# Mutational analysis of a minibinder against a HEPN domain-containing protein

The target is a HEPN domain-containing protein from Methylobacteriaceae.

Target sequence: MPRKLPGPMIDGLMAVSEQLAHASGSMGVRQASMRRGVSSAYYALFHALCTLCADELVGWSKKGSLPPIYRSLDHGLVSKKLRSQEARLIDPAIETIGALFQNLQEKRHAADYAPPSALFSRTEALALIDEARDAITLIEGLDAKARLDLAILLLARPRAA

Starting minibinder sequence: MTKEKAKEILKILKENKDNFSPNFVKAGKKVLIDAIINGKVTDKEEQLAEIFIRFNLYKLFGE

Predicted complex (target, then binder):
Amino acid sequence: MPRKLPGPMIDGLMAVSEQLAHASGSMGVRQASMRRGVSSAYYALFHALCTLCADELVGWSKKGSLPPIYRSLDHGLVSKKLRSQEARLIDPAIETIGALFQNLQEKRHAADYAPPSALFSRTEALALIDEARDAITLIEGLDAKARLDLAILLLARPRAA
Amino acid sequence: MTKEKAKEILKILKENKDNFSPNFVKAGKKVLIDAIINGKVTDKEEQLAEIFIRFNLYKLFGE
């Protein structure tokens, strides 16, 4: 059963990314804005995963319990976990979520660190924003068991062996 | 985990259930009861118990 993820930050970051992709101005301002938009879309997806974990563990309404959960997710480990065999066994949709997450993570790195250039066309930036939206929609489409199992996977510490 | 440890963690879970989502509490109880009765849990079930203990400690000590 689909369930919209709580929290206004996901929607806010997606809205900001759309606005930035359509920014007007000089070529430099437009490129900087598109890079920020791609980065914001990635962070919207990262926030969606943090929100899933918080909601599954404590419930979104428990304000005092959110920061440790958010701090437990590491950008590099999340990508690895989403691409793992364990993730595939939870739900096939997680394989798609992981592929989208990995691509957005790579594009966010380029958006944040690449030298001055026309790195993204508006069409490319909008496509990446759509990918983030698609990934968030897939997360919201996971059934209750898959949501809990994914949260456990994301929150688990690396195995000692 | 040992039966004695599972009993201890189950007691702590019941005492702190209102700090966690009902579905997480339900899953944790199942894992811990299975450990007490059968002496075996899956790796995923052991991960769930570890997550509960770690975040329960964060709640108690404000980390």

Every structure here is computed, and every binding outcome is inferred from those models rather than measured.

(1) The binder is changed by mutating phenylalanine 24 to tyrosine, in helix 2, and a large impairment of binding is predicted. Phe24 rests against target Leu57; the tyrosine keeps that contact and also reaches target Leu148. The contacts do not explain the loss, although a hydroxyl may be costly to bury between leucines. The starting design remains the incumbent.

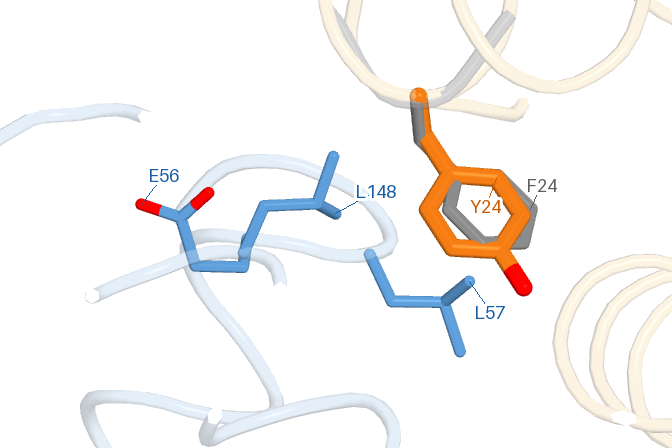
Phenylalanine 24 to tyrosine, with the old side chain in gray, the new one in orange, and target Glu56, Leu57 and Leu148 in blue. Each close-up shows one of several predicted models, with close polar atoms joined by dashes; the description keeps to bonds found in a majority of the models.

(2) Of the incumbent and the phenylalanine 20 to arginine mutant, the better predicted binder is the incumbent, by far. Phe20 lies in a binder loop against target Leu57, whereas the mutant cannot be placed reliably on the target. A charged group is probably a poor substitute for a ring beside this nonpolar residue.

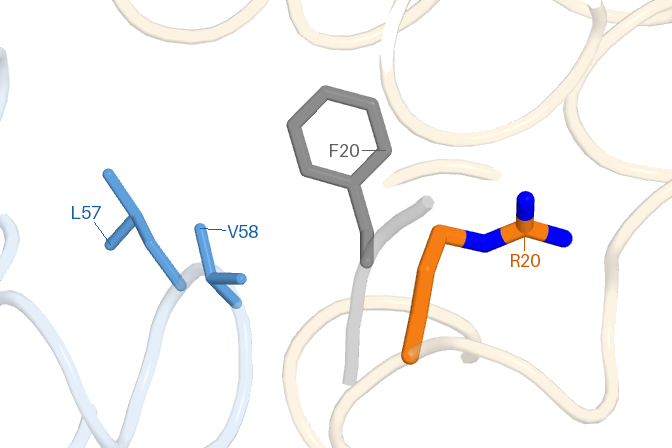
Phenylalanine 20 to arginine, with target Leu57 and Val58.

(3) Once phenylalanine 55 to isoleucine is introduced in helix 3, the modelled interaction weakens sharply. The ring sits against target Leu57, Pro68, Ile69 and Leu155, while isoleucine only grazes Leu57, Ile69 and Ser72. Binder Phe20 also leaves target Leu57, and new contacts from binder Lys44 and Arg54 do not compensate. The shorter, branched side chain apparently cannot fill this hydrophobic site.

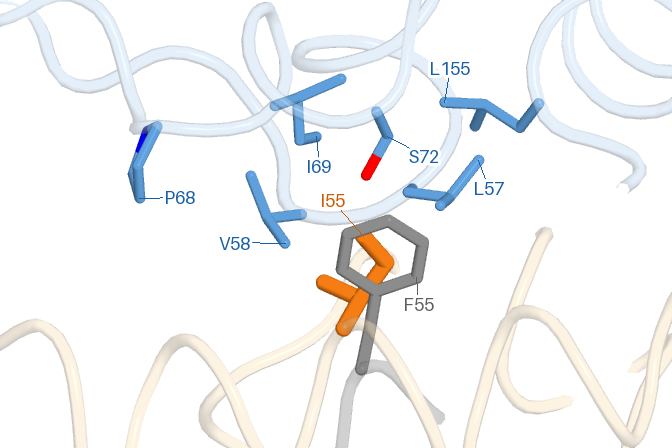
Phenylalanine 55 to isoleucine, with target Leu57, Pro68, Ile69, Ser72 and Leu155.

(4) If lysine 59 is mutated to isoleucine, in helix 3, binding is expected to be better. The lysine hardly reaches target Ser65, but isoleucine settles against it. A compact, uncharged side chain plausibly lies on this surface more readily than a flexible one that prefers water. This mutant becomes the incumbent.

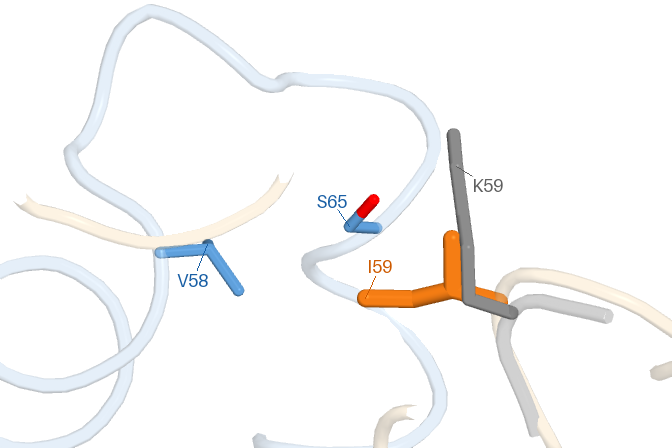
Lysine 59 to isoleucine, with target Val58 and Ser65.

(5) The binder receives phenylalanine 24 to methionine, alanine 27 to phenylalanine and glutamate 50 to glutamine, and severe impairment follows in the prediction. In helix 2, Met24 retains target Leu57 and adds Glu56 and Leu148, while Phe27 covers target Leu148 and Ile152 where alanine only brushes Leu148. In helix 3, Gln50 forfeits the salt bridge to target Arg157. Added contact is thus no guarantee of improvement, though no single mutation can be blamed.

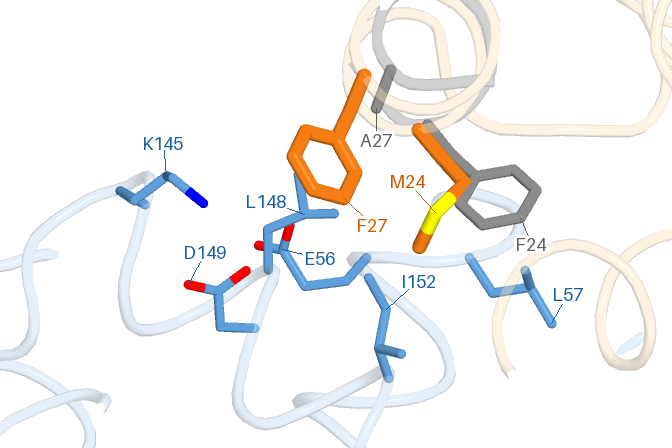
Phenylalanine 24 to methionine and alanine 27 to phenylalanine, with target Glu56, Leu57, Leu148 and Ile152.

(6) Between the incumbent and a mutant combining alanine 35 to isoleucine, isoleucine 51 to valine and arginine 54 to glutamine, the incumbent is predicted to bind better. Position 35, in helix 2, has no stable target contact in either form. In helix 3, Val51 keeps target Ile152, Leu155 and Ala156 but loses Leu57. Gln54 gives up both the hydrogen bond to the target's Leu155 backbone and the contact with its Arg157. Binder Phe24 and Glu50 gain contacts, and the effects of the mutations cannot be separated.

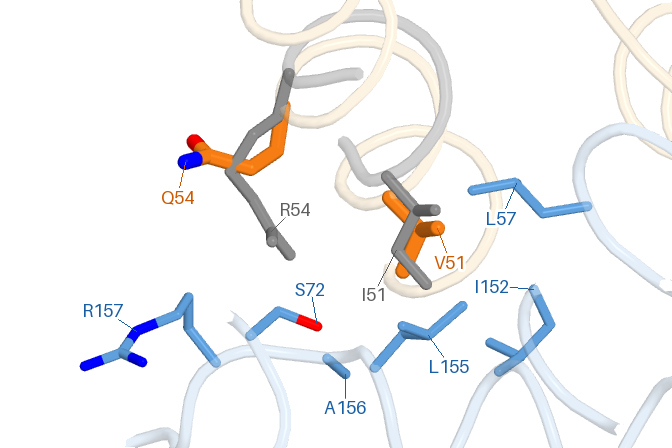
Isoleucine 51 to valine and arginine 54 to glutamine, with target Leu57, Ile152, Leu155, Ala156 and Arg157.

(7) Once phenylalanine 55 to alanine, isoleucine 59 to proline and glutamate 63 to glycine are introduced, the computed interaction weakens greatly. In the incumbent, Phe55 occupies its hydrophobic site, Ile59 meets target Ser65 and the terminal Glu63 skims target Arg71; the mutant has no dependable bound arrangement. Loss of the ring and distortion of helix 3 by proline are both plausible causes.

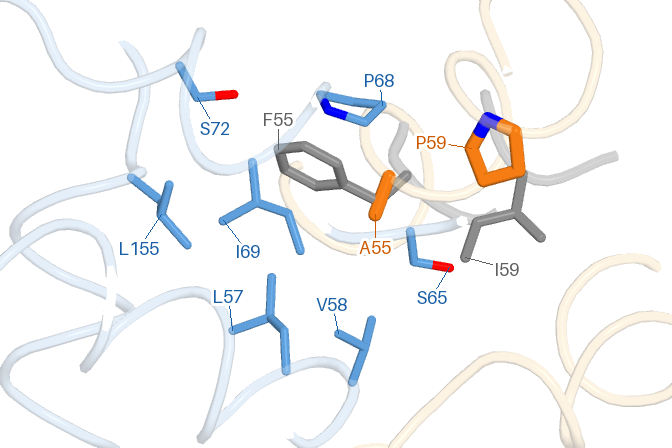
Phenylalanine 55 to alanine and isoleucine 59 to proline, with target Leu57, Ser65, Pro68, Ile69 and Leu155.

(8) If phenylalanine 55 to alanine is made alone, binding is expected to be much poorer. Again the binder cannot be positioned with confidence, presumably because a methyl group cannot span target Leu57, Pro68, Ile69 and Leu155. This mutation suffices for a loss like the preceding one, which does not show that the proline and glycine are harmless.

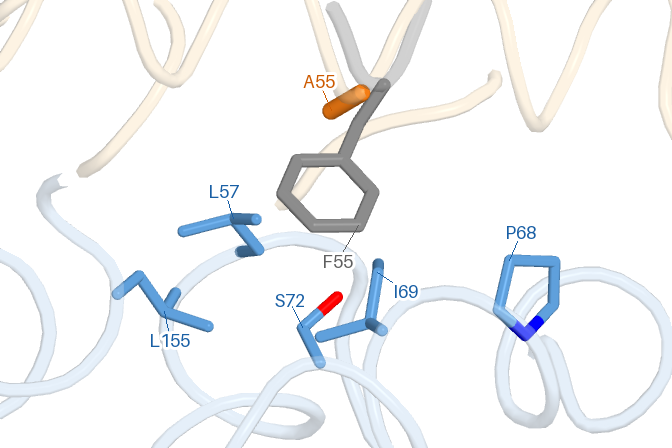
Phenylalanine 55 to alanine, with target Leu57, Pro68, Ile69 and Leu155.

(9) The binder's loop is changed by serine 21 to lysine, with no net effect on predicted binding. Serine hydrogen-bonds to the backbone of target Glu56 and touches Val58. Lysine instead lies along Glu56 and engages target Asp55 through a salt bridge and a hydrogen bond to its backbone. The main-chain hydrogen bond with target Leu57 survives. The gains may be cancelled by the nearby positive charge of target Arg3 and by binder Phe20 slipping off Leu57. Ser21 is retained.

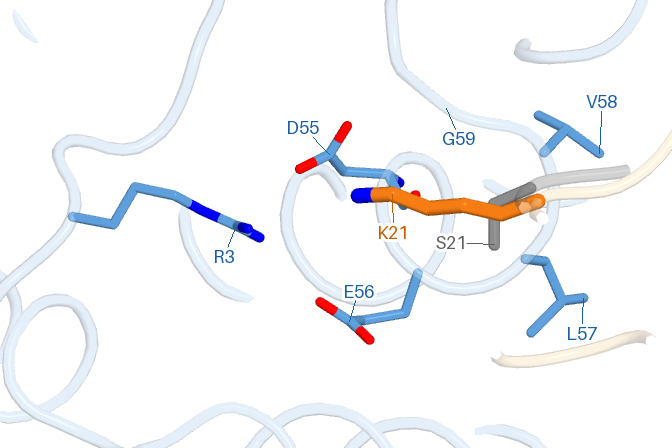
Serine 21 to lysine, with target Arg3, Asp55, Glu56, Leu57 and Val58.

(10) Of the incumbent and the alanine 27 to arginine mutant, neither is clearly the better predicted binder. From helix 2, arginine makes fuller contact with target Leu148 than alanine does and forms a salt bridge with target Asp149. The cost of ordering and partly dehydrating a long charged side chain may absorb the benefit. Ala27 stays.

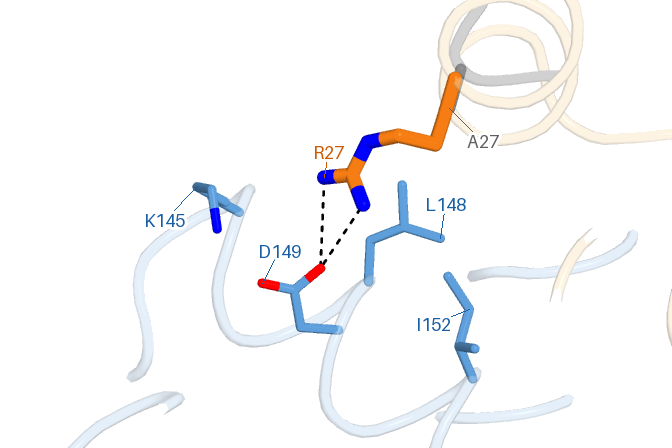
Alanine 27 to arginine, with target Lys145, Leu148, Asp149 and Ile152.

(11) Once isoleucine 51 to tryptophan is introduced, the modelled interaction weakens drastically. Ile51 projects from helix 3 among target Leu57, Ile152, Leu155 and Ala156, whereas the mutant yields no trustworthy complex. The indole is probably too bulky for this space, despite its largely nonpolar character.

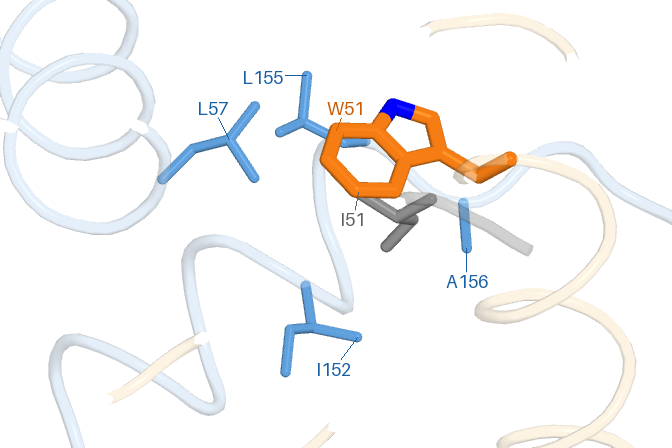
Isoleucine 51 to tryptophan, with target Leu57, Ile152, Leu155 and Ala156.

(12) If phenylalanine 55 is mutated to methionine, binding is predicted to be poorer. Methionine holds target Leu57 and Ile69 but releases Pro68 and Leu155. Binder Phe20 and Ile51 also lose target Leu57, although hydrogen bonds appear to target Lys62 and Arg157. The setback is smaller than with isoleucine or alanine, suggesting that a long, flexible side chain partly replaces the ring.

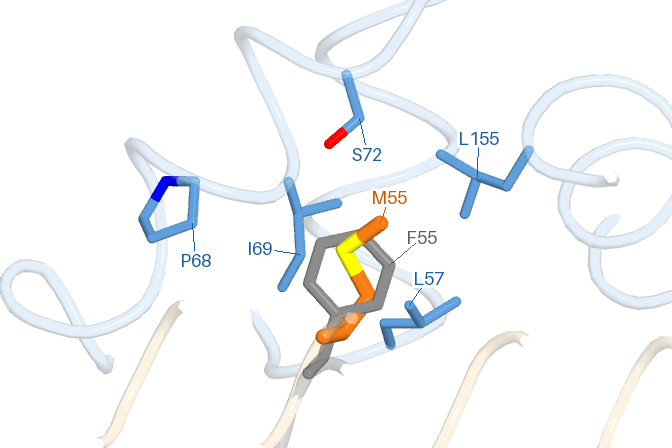
Phenylalanine 55 to methionine, with target Leu57, Pro68, Ile69 and Leu155.

(13) Helix 3 is changed by aspartate 43 to glutamate, glutamate 50 to leucine and isoleucine 51 to phenylalanine, and the predicted consequence is a large impairment. In the incumbent, Asp43 grazes target Arg159, Glu50 pairs with target Arg157 and Ile51 fills its nonpolar site. No reliable placement emerges for the mutant. Crowding at position 51 would agree with the tryptophan result, but removing the charge at position 50 may also matter.

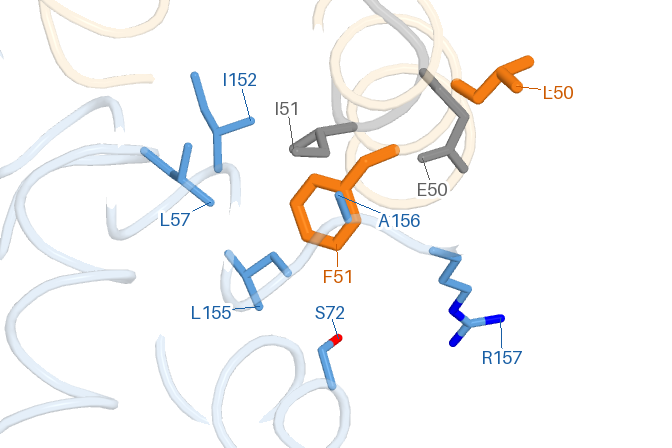
Isoleucine 51 to phenylalanine and glutamate 50 to leucine, with target Leu57, Ile152, Leu155, Ala156 and Arg157.

(14) Between the incumbent and a mutant combining glutamine 47 to methionine, leucine 48 to tyrosine and isoleucine 51 to valine, the mutant is predicted to bind better. Along helix 3, Met47 keeps target Ala156 and adds Leu153, Tyr48 preserves the contact with target Ile152, and Val51 keeps target Leu155 and Ala156 while losing Leu57 and Ile152 in this model. Binder Phe24 now reaches target Leu148 and Ile152, and binder Glu50 hydrogen-bonds to the backbone of target Arg157. The nonpolar face seems to fit better overall, though no mutation can be credited individually. All three pass into the new incumbent.

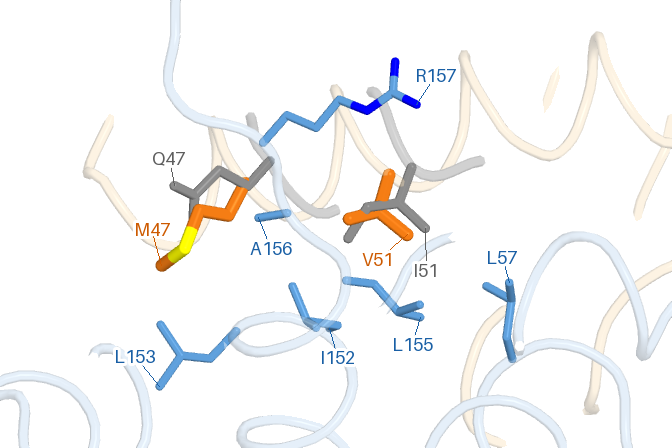
Isoleucine 51 to valine and glutamine 47 to methionine, with target Leu57, Ile152, Leu153, Leu155 and Ala156.

(15) Once lysine 44 to methionine is introduced, early in helix 3, the computed interaction strengthens. Lysine forms a salt bridge with target Asp149 but lies near the like-charged target Lys145. Methionine exchanges this for close packing against target Asp149, Ile152 and Leu153. Relief of repulsion and added nonpolar contact probably outweigh the lost ion pair. The mutant takes over as incumbent.

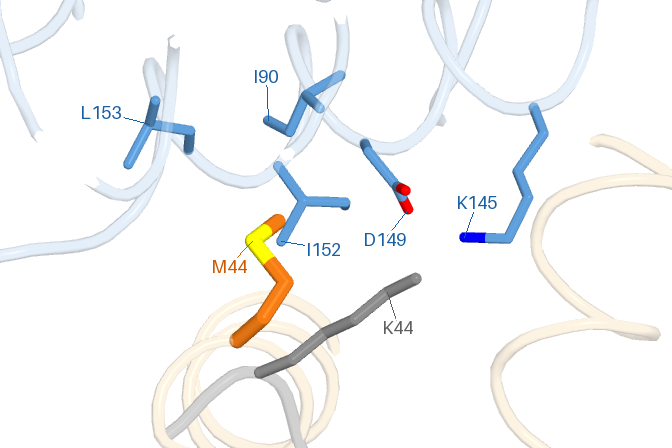
Lysine 44 to methionine, with target Lys145, Asp149, Ile152 and Leu153.

(16) If arginine 54 is mutated to lysine, in helix 3, binding is expected to be comparable. Arginine hydrogen-bonds to the backbone of target Leu155 and lies against target Arg157 despite their shared charge; lysine merely brushes Leu155. Binder Met47 and Glu50 gain contacts while Asp43 and Met44 lose some, so the changes may balance. The hydrogen bond appears dispensable, but the incumbent keeps Arg54.

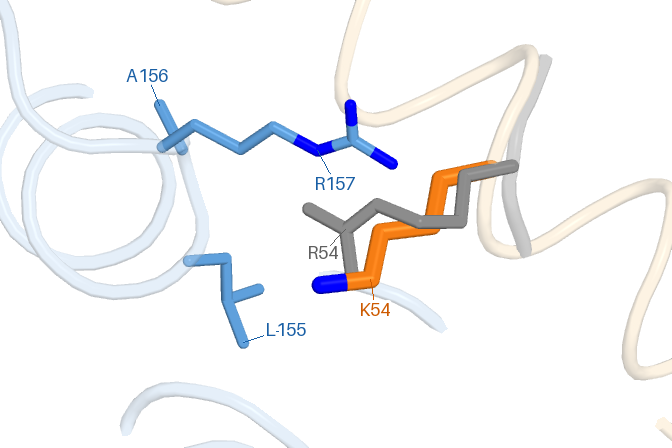
Arginine 54 to lysine, with target Leu155, Ala156 and Arg157.

(17) The binder is changed by methionine 44 to leucine, and no net effect on binding is predicted. Leucine stays against target Asp149 and trades Ile152 and Leu153 for target Ile90. This suggests that the advantage over lysine comes from an uncharged, hydrophobic side chain more than from particular partners. Met44 is carried forward.

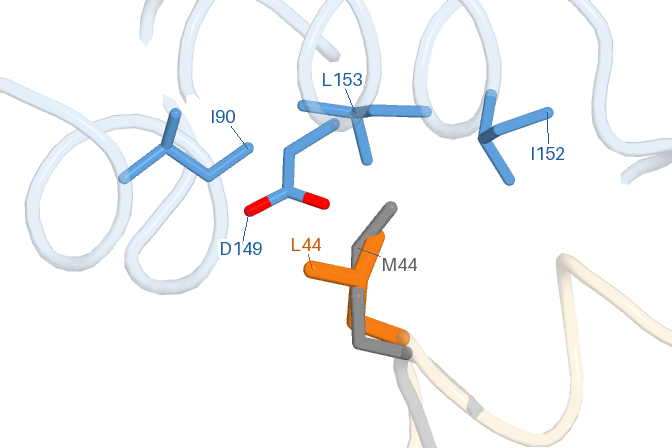
Methionine 44 to leucine, with target Ile90, Asp149, Ile152 and Leu153.

(18) Of the incumbent and the phenylalanine 20 to methionine mutant, the incumbent is much the better predicted binder. Firm contact between the loop's ring and target Leu57 gives way to glancing contact with Leu57 and Val58. Binder Phe24 also loses target Leu148, and binder Met44 loses target Leu153, so the ring may help seat the wider interface.

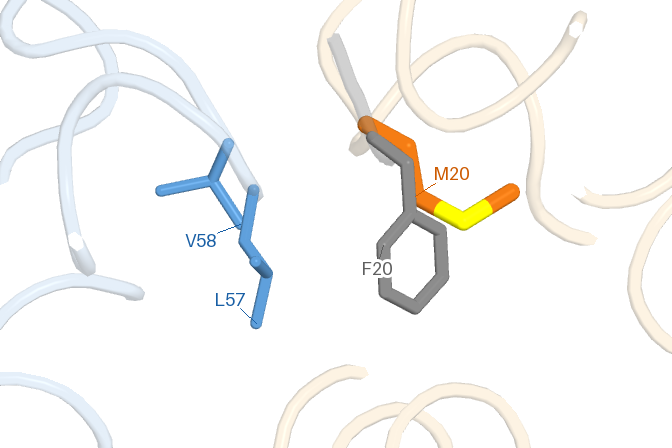
Phenylalanine 20 to methionine, with target Leu57 and Val58.

(19) Once phenylalanine 20 to isoleucine is introduced, the modelled interaction weakens severely. Isoleucine likewise only skims target Leu57 and Val58. The same distant contacts disappear, and binder Val51 loses a contact with target Leu57 that the incumbent shows in this comparison. Taken with arginine and methionine, this suggests that the position needs the ring's shape as well as its hydrophobicity. Phe20 is kept.

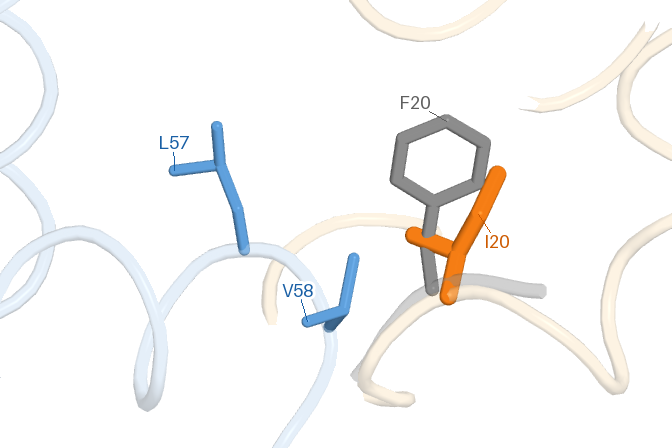
Phenylalanine 20 to isoleucine, with target Leu57 and Val58.

The best design overall is mutant 15, which is predicted to bind far better than the starting design and has a confidently modelled interface. It carries lysine 44 to methionine, glutamine 47 to methionine, leucine 48 to tyrosine, isoleucine 51 to valine and lysine 59 to isoleucine.

Final sequence: MTKEKAKEILKILKENKDNFSPNFVKAGKKVLIDAIINGKVTDMEEMYAEVFIRFNLYILFGE

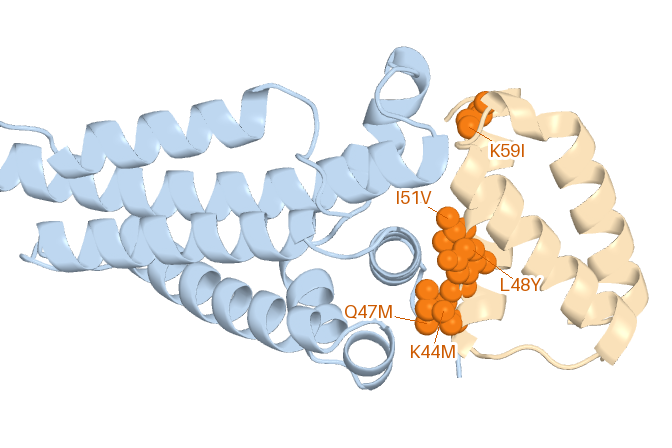
The final complex, with the target in pale blue, the binder in pale orange and the side chains that differ from the start as orange spheres.

The predictions favor a binder that closely covers the nonpolar surface formed by target Leu57, Ile69, Leu148, Ile152, Leu153, Leu155 and Ala156. Binder Phe20, Phe24 and Phe55 converge on target Leu57, and phenylalanine is preferred to every replacement tried at those positions. Binder position 51 suits a compact branched residue, isoleucine or, alongside Met47 and Tyr48, valine. Methionine or leucine at 44 and isoleucine at 59 are favored over lysine. Around this core, the final model has binder Ser21, Glu50 and Arg54 hydrogen-bonding to the target's backbone, Tyr48 hydrogen-bonding to target Asp149, and Asp43 pairing with target Arg159, with lysine tolerated at binder positions 21 and 54. The predictions argue against removing the core rings, adding a hydroxyl at 24 or placing a bulky aromatic at 51, and they offer no net reward for new salt bridges from 21 or 27.